The target is a DUF3156 family protein from Aneurinibacillus migulanus.

Target sequence: MGVYSAIDNRAVKTLSAVAQEFEAGIPIRTCAEGKVMFGGEKLGVQHLTASYKVISKWMGRVYVYTWQFFLVDVSFPSNALITLKYSGKIGGRKSARFVSKSADVKHIIEKLNQDKKIKEICERIDFETIHIKYIEEKQSWCVEMRPNYGDFIWILLPPVFYSRRPNKKEVESTIQLIGQLSKYLGNASV

Starting binder, a 64-residue minibinder: MKITEKQAKDIAILLHRYVRRQEDPEEKQAAYNVMNRFLSLLPDDDEYKKNSREYFRELGLKEV

Co-folded model of the target and the binder:
């Protein structure tokens, strides 16, 4: 056991509890310390995982719930990075858009931004990040998503103890988003 | 407060997600008020301070 073993054990239990909310829609293959592996075949993705990325300071820890998945053996001209950005002026509804400095992804970004379902999901969940990266040396897309649910937060000073499970709509929306991203990225070379 | 700028920044960094995760507007504003007290201990030209305040202002939160 490492330092903070009691808090880390609570975080592992929280990760497992959050992942179990998804079990009806995506089968869990393994649930090991710090990582949950899902069967992503019906969604067209590989290595679908949920894990905590940890921000550790002397007075506390934040365990950031993070989805990751790959589309392997996909051809694309070059390395690329697509990110999700939100814009929303004072008191208004947020608007989500995918953006990139990579020239070769322009057609993907156009399709992503025209998809009303993707837009609705991103506005419903309020993702901290979505990073979609093509890794040329792996011939793969890697997608990382940090939703507004699933975090475990412990701070000693000021005292904070917080966690939240996704609701059913957030679970359904996340699964749907993974599938839709997979579709557009899988068709990128077409 | 008897904390360094680094400690104040570290606390604010941890609190950032806590503020974001509050769903009730009153609780969200209260959490931001706590975070902002730590941000106030940073120099006005600190990039994290400026970026954090801009982010939460766009969400409708107020510095108190």
């Amino acid at each position: 056991m490492g330092v903070y073993s009691a808090i880390d054990n609570r975080a592992v239990k929280t990760l497992s509890a959050v992942a179990q909310e998804f079990e009806a829609g995506i089968p869990i293959r393994t649930c090991a310390e710090g990582k949950v592996m899902f069967g992503g075949e019906k969604l067209g993705v590989q290595h679908l995982t949920a894990s905590y990325k940890v921000i550790s300071k002397w007075m506390g820890r934040v365990y950031v719930y993070t989805w990751q998945f790959f589309l392997v053996d996909v051809s694309f001209p070059s390395n690329a990075l697509i990110t999700l950005k939100y814009s929303g002026k004072i008191g208004g509804r947020k608007s989500a858009r995918f953006v990139s400095k990579s020239a070769d992804v322009k057609h993907i970004i156009e399709k992503l931004n025209q998809d009303k379902k993707i837009k609705e999901i991103c506005e419903r969940i309020d993702f901290e990040t979505i990073h979609i990266k093509y890794i040329e040396e792996k011939q793969s897309w890697c997608v990382e998503m940090r939703p507004n649910y699933g975090d475990f937060i412990w701070i000693l000073l000021p005292p904070v103890f917080y966690s939240r499970r996704p609701n059913k709509k957030e679970v359904e929306s996340t699964i749907q988003l993974i599938g839709q991203l997979s579709k557009y990225l899988g068709n990128a070379s077409v | 407060m008897k904390i360094t700028e680094k400690q104040a920044k570290d606390i604010a960094i941890l609190l950032h997600r806590y503020v974001r995760r509050q769903e009730d507007p009153e609780e969200k504003q209260a959490a931001y008020n706590v975070m902002n007290r730590f941000l106030s201990l940073l120099p006005d030209d600190d990039e994290y301070k400026k970026n954090s305040r801009e982010y939460f202002r766009e969400l409708g939160l107020k510095e108190v």

Every structure and binding outcome here is a computed prediction, not a measurement.

Is the binder predicted to be worse after L14Y and L59A than the running best, here the starting design? Its Leu14, on the first helix, rests against target Lys57, Met59, Gly60, Val62 and Ile155, while its Leu59, on the third, grazes target Lys94. Yes, it is predicted to bind far worse. No reliable bound structure emerges. Tyrosine may be too bulky for so enclosed a site, though the paired mutations cannot be separated.

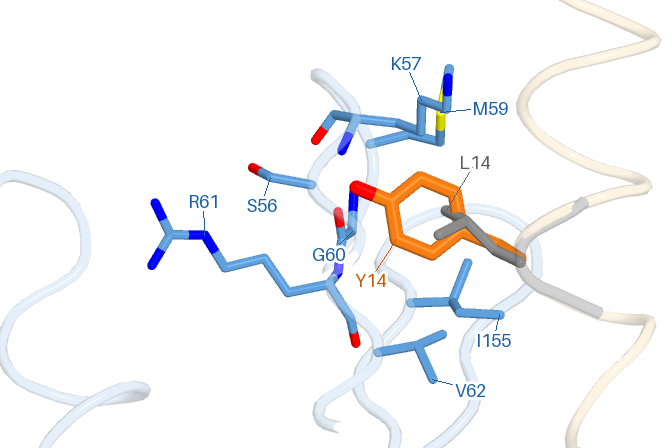
L14Y near target Lys57, Met59, Val62 and Ile155, with the old side chain gray, the new one orange and the target's residues blue. Dashes in these pictures mark polar contacts in a single prediction; the text counts only contacts that most of the models share.

Does D10Q make the binder stickier? Asp10, on its first helix, touches target Met59 and forms a salt bridge with Lys57. No, it is predicted to be much less sticky, and its position on the target becomes uncertain. With the neighboring residues as they stand, the binder may depend on that charge pair.

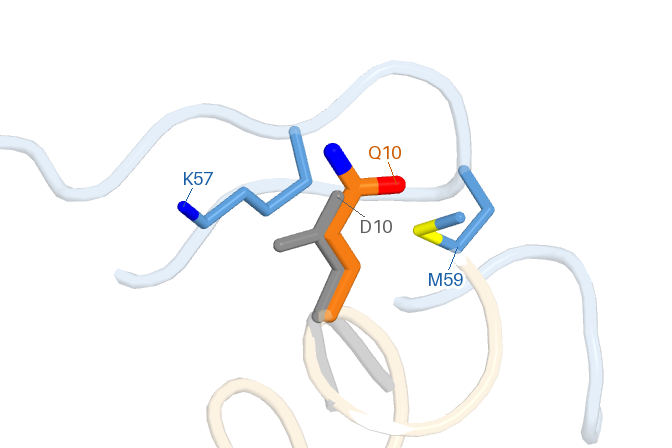
D10Q beside target Lys57 and Met59.

Is the I11Y and R20L variant a stronger or weaker binder than the running best? Binder Ile11 leans on target Met59. Binder Arg20 pairs with target Asp126, hydrogen bonds to the backbone of Asp126 and Phe127, and touches Glu128. The prediction is weaker, with no dependable placement. Leucine cannot make arginine's polar bonds, and tyrosine may crowd the target loop, so either could be responsible.

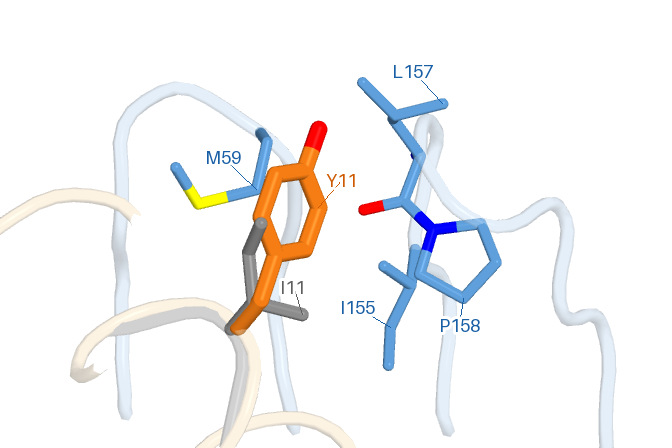
I11Y among target Met59, Ile155, Leu157 and Pro158.

How should R21L rank against the running best? The binder's Arg21, late in the first helix, forms salt bridges with target Glu128 and Asp151, hydrogen bonds to the backbone of Pro147 and Asn148, and lies against Tyr162. It ranks below in predicted binding. The complex is too uncertain to read, but a hydrocarbon side chain would presumably leave this acidic patch without a partner.

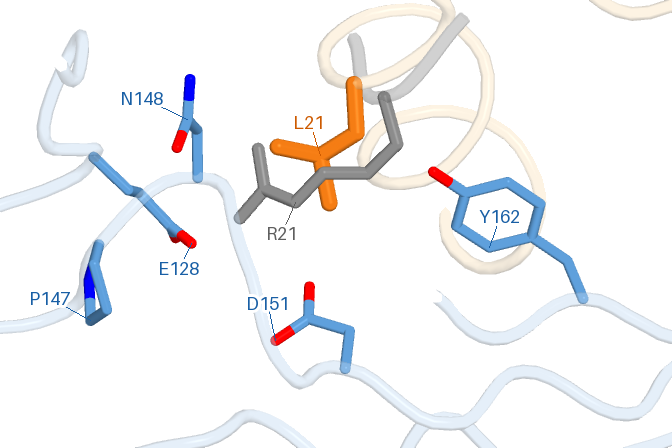
R21L with target Glu128, Pro147, Asn148, Asp151 and Tyr162.

I'm curious whether Q22F leaves the target more firmly bound. Gln22, in the loop after the binder's first helix, only brushes target Tyr162. No, much less firmly, the prediction says, and it offers no convincing arrangement. So faint a contact hardly explains the loss, though a large, rigid ring may fit this turn poorly.

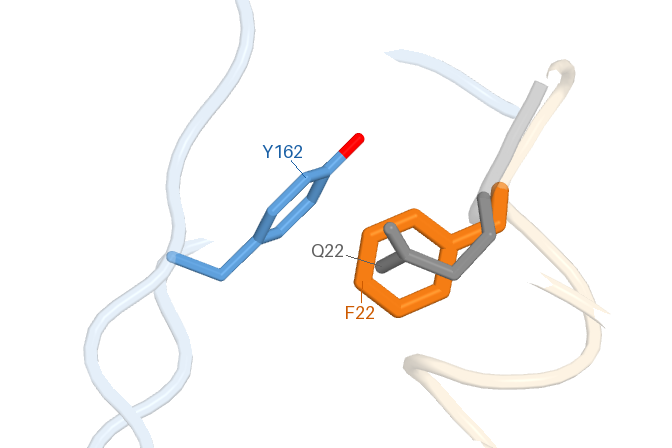
Q22F next to target Tyr162.

Would L15F hurt the binder's grip? Its Leu15, midway along the first helix, nestles against target Ile155 and Pro158. Yes, it is expected to weaken binding greatly, and no clear binding mode remains. Phenylalanine is also hydrophobic, so the likely trouble is size or shape.

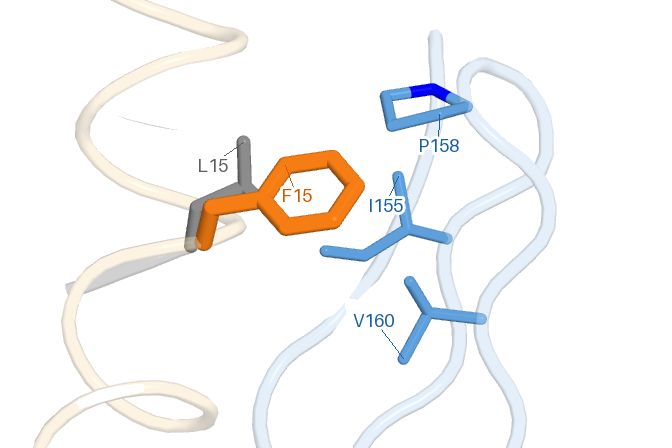
L15F near target Ile155, Pro158 and Val160.

Is the binder worse after D10Q and I11Q together? Its Asp10 still pairs with target Lys57, and both old residues touch Met59. No, it is predicted to bind better, and this design becomes the running best. Gln10 lies against target Lys57 and Trp58 and hydrogen bonds to the Trp58 backbone. Gln11 touches Trp58 and Met59 and hydrogen bonds to the backbone of Met59 and Leu157. Binder Ile3 also reaches Trp58, and Phe38 reaches Leu157.

Since D10Q alone fares badly, I11Q makes the difference in this pair, although it is never tested by itself. Glutamine's amide probably suits the exposed backbone of these target loops, which isoleucine's side chain cannot bond to.

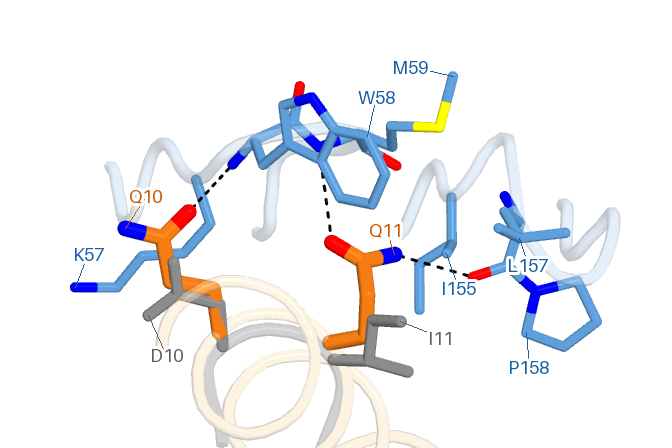
D10Q and I11Q with target Lys57, Trp58, Met59 and Leu157.

Does Q7E make this new binder stickier? Gln7, early in its first helix, sits against target Trp58. No, the prediction is less sticky. Glu7 keeps that contact, but binder Tyr18 loses target Ile153 and binder Arg20 loses its packing against Glu128. A negative charge may be unwelcome beside the tryptophan ring, though that does not readily explain the distant losses.

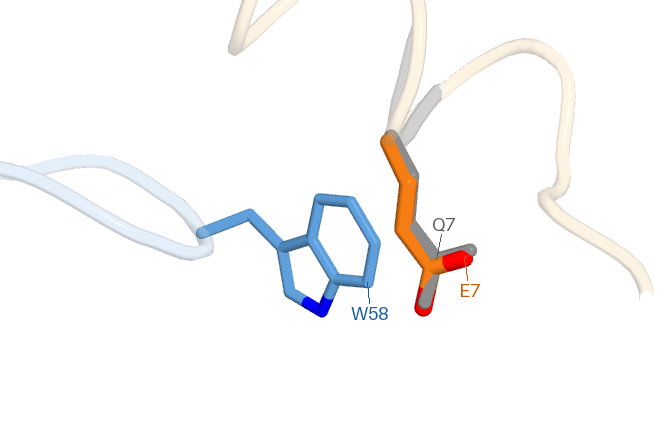
Q7E beside target Trp58.

Is the E23Q variant stronger or weaker than the running best? Glu23, in the binder's first connecting loop, forms a salt bridge with target Arg164. It is predicted to be stronger, and the mutation is carried forward. Gln23 still touches Arg164, and binder Arg17 trades target Val64 for Ile55. These contacts give no clear reason, but the salt bridge appears dispensable.

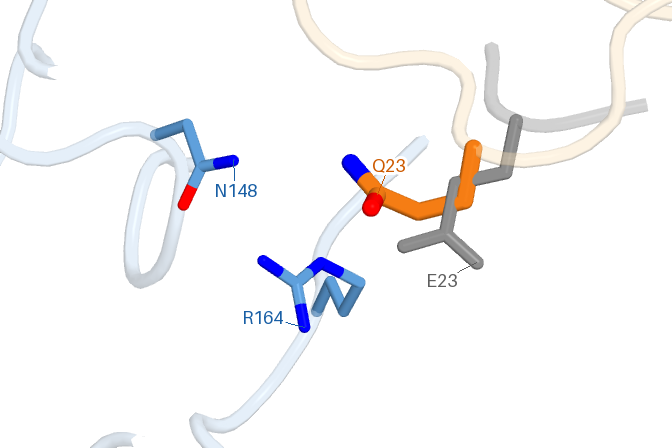
E23Q near target Asn148 and Arg164.

Where should a design with Q10D and R21K rank? Binder Gln10 touches target Lys57 and bonds to the Trp58 backbone, while binder Arg21 pairs with both Glu128 and Asp151. Its predicted binding falls below the running best. Asp10 regains the Lys57 salt bridge but gives up Trp58. Lys21 holds Asp151 but loses Glu128 and Asn148. Arginine's broad charged tip probably spans this patch better than lysine's, though either mutation could carry the cost.

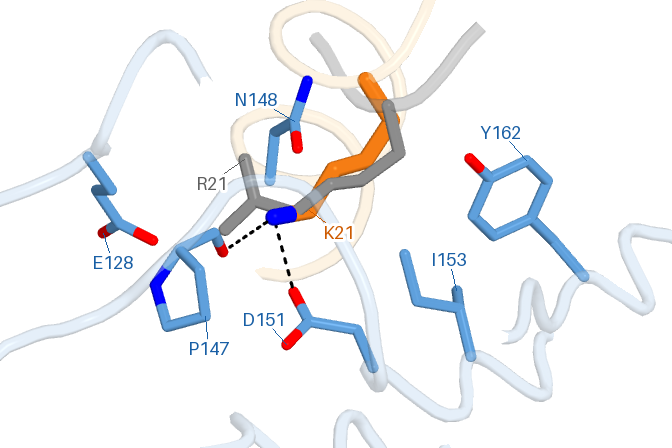
R21K with target Glu128, Asn148, Asp151 and Tyr162.

Might Y18L leave the target more firmly bound? Tyr18, on the binder's first helix, covers the target strand residues Ile153, Val160 and Tyr162. No, less firmly in the prediction. Leu18 reaches the same residues, but binder Arg17 loses target Ile55 and Phe38 loses Pro158, despite new contacts for binder Gln22 and Leu59. The broad ring likely fills this hydrophobic surface more completely.

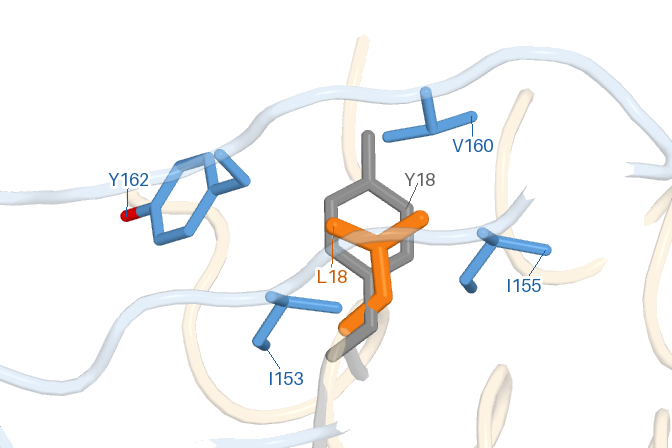
Y18L against target Ile153, Ile155, Val160 and Tyr162.

Would R17L with Y18R hurt the grip? Binder Arg17 touches target Ile55 and Val62 and pairs with Glu128, though it lies near the like-charged Arg146. Binder Tyr18 occupies the hydrophobic surface we just met. Yes, predicted binding drops sharply, with no trustworthy complex. Putting a charge on that surface is a plausible cause, but this design cannot separate it from R17L.

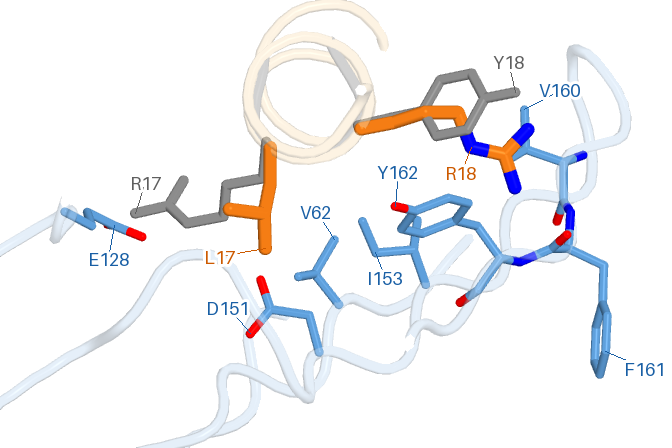
R17L and Y18R near target Val62, Glu128, Ile153, Val160 and Tyr162.

Is the binder worse after Q7Y and Q10D? Its Gln7 and Gln10 both touch target Trp58, and Gln10 also bonds to that residue's backbone. Yes, it is predicted to bind far worse. Tyr7 only skims target Met59 and Leu157, Asp10 pairs with Lys57, and binder Gln11 loses its hold on Trp58 and Met59. The glutamines seem to work as a group, and the restored salt bridge apparently cannot make up for disrupting them.

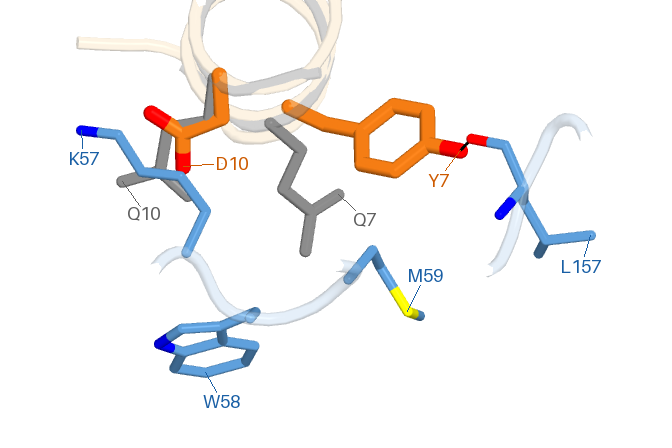
Q7Y and Q10D with target Lys57, Trp58, Met59 and Leu157.

Do I13E and R17I make the binder stickier? On its first helix, Ile13 touches target Lys57, while Arg17 contacts Ile55 and Val62, pairs with Glu128 and sits near Arg146. Yes, the prediction is stickier, and both mutations join the running best. Glu13 forms a salt bridge with Lys57, Ile17 rests on Val62, and binder Arg20 picks up a salt bridge with Glu128. The gain could come from the new charge pairs, from relieving repulsion with Arg146, or both. It also suggests that Y18R was the more costly mutation in the earlier pair with R17L.

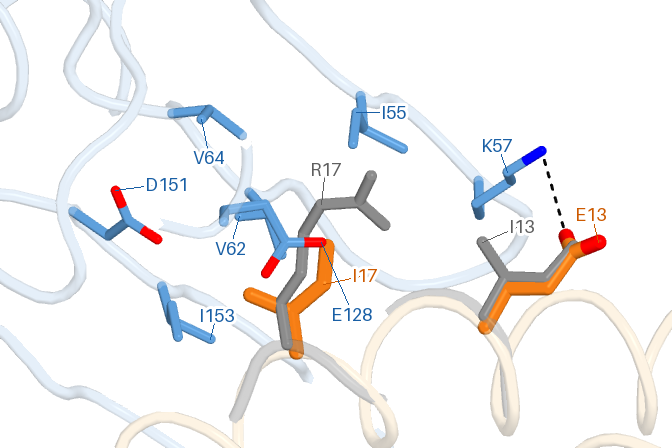
I13E and R17I near target Ile55, Lys57, Val62 and Glu128.

Is the L14E and F38W variant stronger or weaker? Binder Leu14 is surrounded by target Lys57, Gly60, Val62 and Ile155, and Phe38, on the binder's second helix, lies against Leu157 and Pro158. It is predicted to be much weaker, without a credible bound structure. Burying glutamate beside valine and isoleucine is probably costly, and tryptophan may also crowd the target loop.

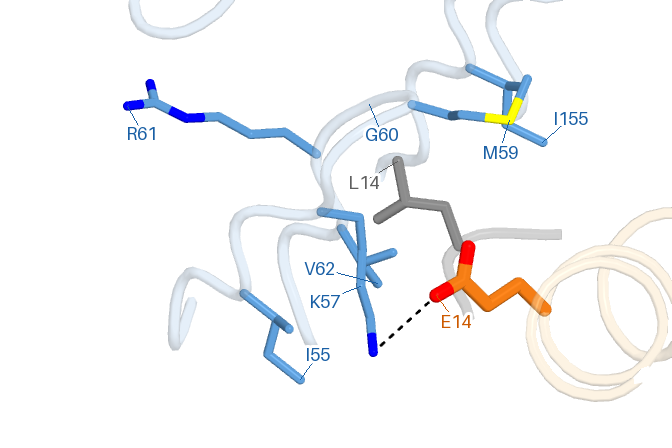
L14E among target Lys57, Gly60, Val62 and Ile155.

How should Q22L with L59K rank against the running best? Binder Gln22 just reaches target Tyr162, and binder Leu59 makes only glancing contact with Ile90 and Lys94. It ranks above in predicted binding, and both mutations are kept. Leu22 settles against Tyr162, while binder Arg21 shifts its packing from Tyr162 to Ile153. Leucine may supply a hydrophobic contact that phenylalanine was too bulky to make. Lys59 lies near the like-charged Lys94, which offers no obvious benefit, but neither mutation is tested alone.

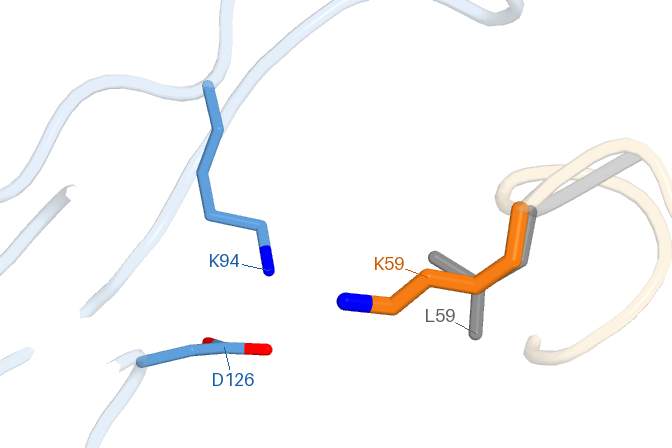
L59K near target Lys94 and Asp126.

That design is the best overall. It carries D10Q, I11Q, I13E, R17I, Q22L, E23Q and L59K, and is predicted to bind far better than the starting design, with a confidently modelled interface.

Final binder: MKITEKQAKQQAELLHIYVRRLQDPEEKQAAYNVMNRFLSLLPDDDEYKKNSREYFREKGLKEV

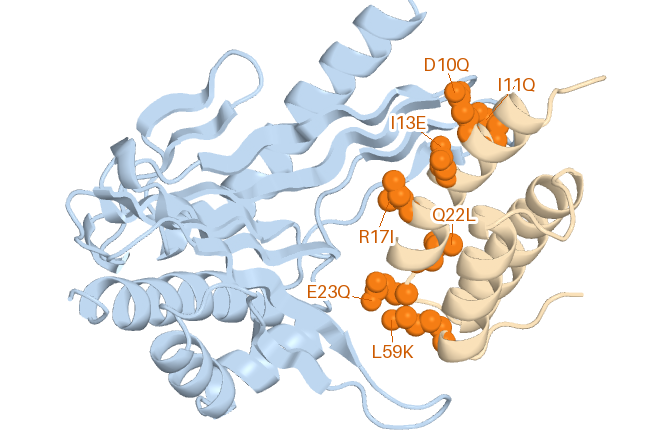
The final complex, with the target pale blue, the binder pale orange and the side chains that differ from the start as orange spheres.

So what does this target want? The predictions favor a binder whose first helix carries most of the interface around a hydrophobic center. That means leucines at binder positions 14 and 15, near target Ile155, and a broad aromatic at 18, over Ile153, Val160 and Tyr162. Ile17 borders this center on target Val62, while the second helix brings Val34 and Phe38 to Pro158.

Toward one end, the predictions favor neutral glutamines at binder positions 7, 10 and 11 around target Trp58, with 10 and 11 bonding to loop backbone, and an acid at 13 for Lys57. Toward the other, they favor arginines at 20 and 21 for the acidic patch of Glu128 and Asp151, followed by leucine at 22 and glutamine at 23. Support for the choices at 13, 17, 20 and 22 is less direct, since those choices rest on paired mutations.

The designs predicted to bind worse warn against aromatic rings at binder positions 7, 11, 14, 15 and 22, charges at 7, 14 and 18, shrinking Tyr18 and replacing Arg21. They also warn against judging a mutation apart from its neighbors, since Gln10 is favored only once Gln11 stands beside it.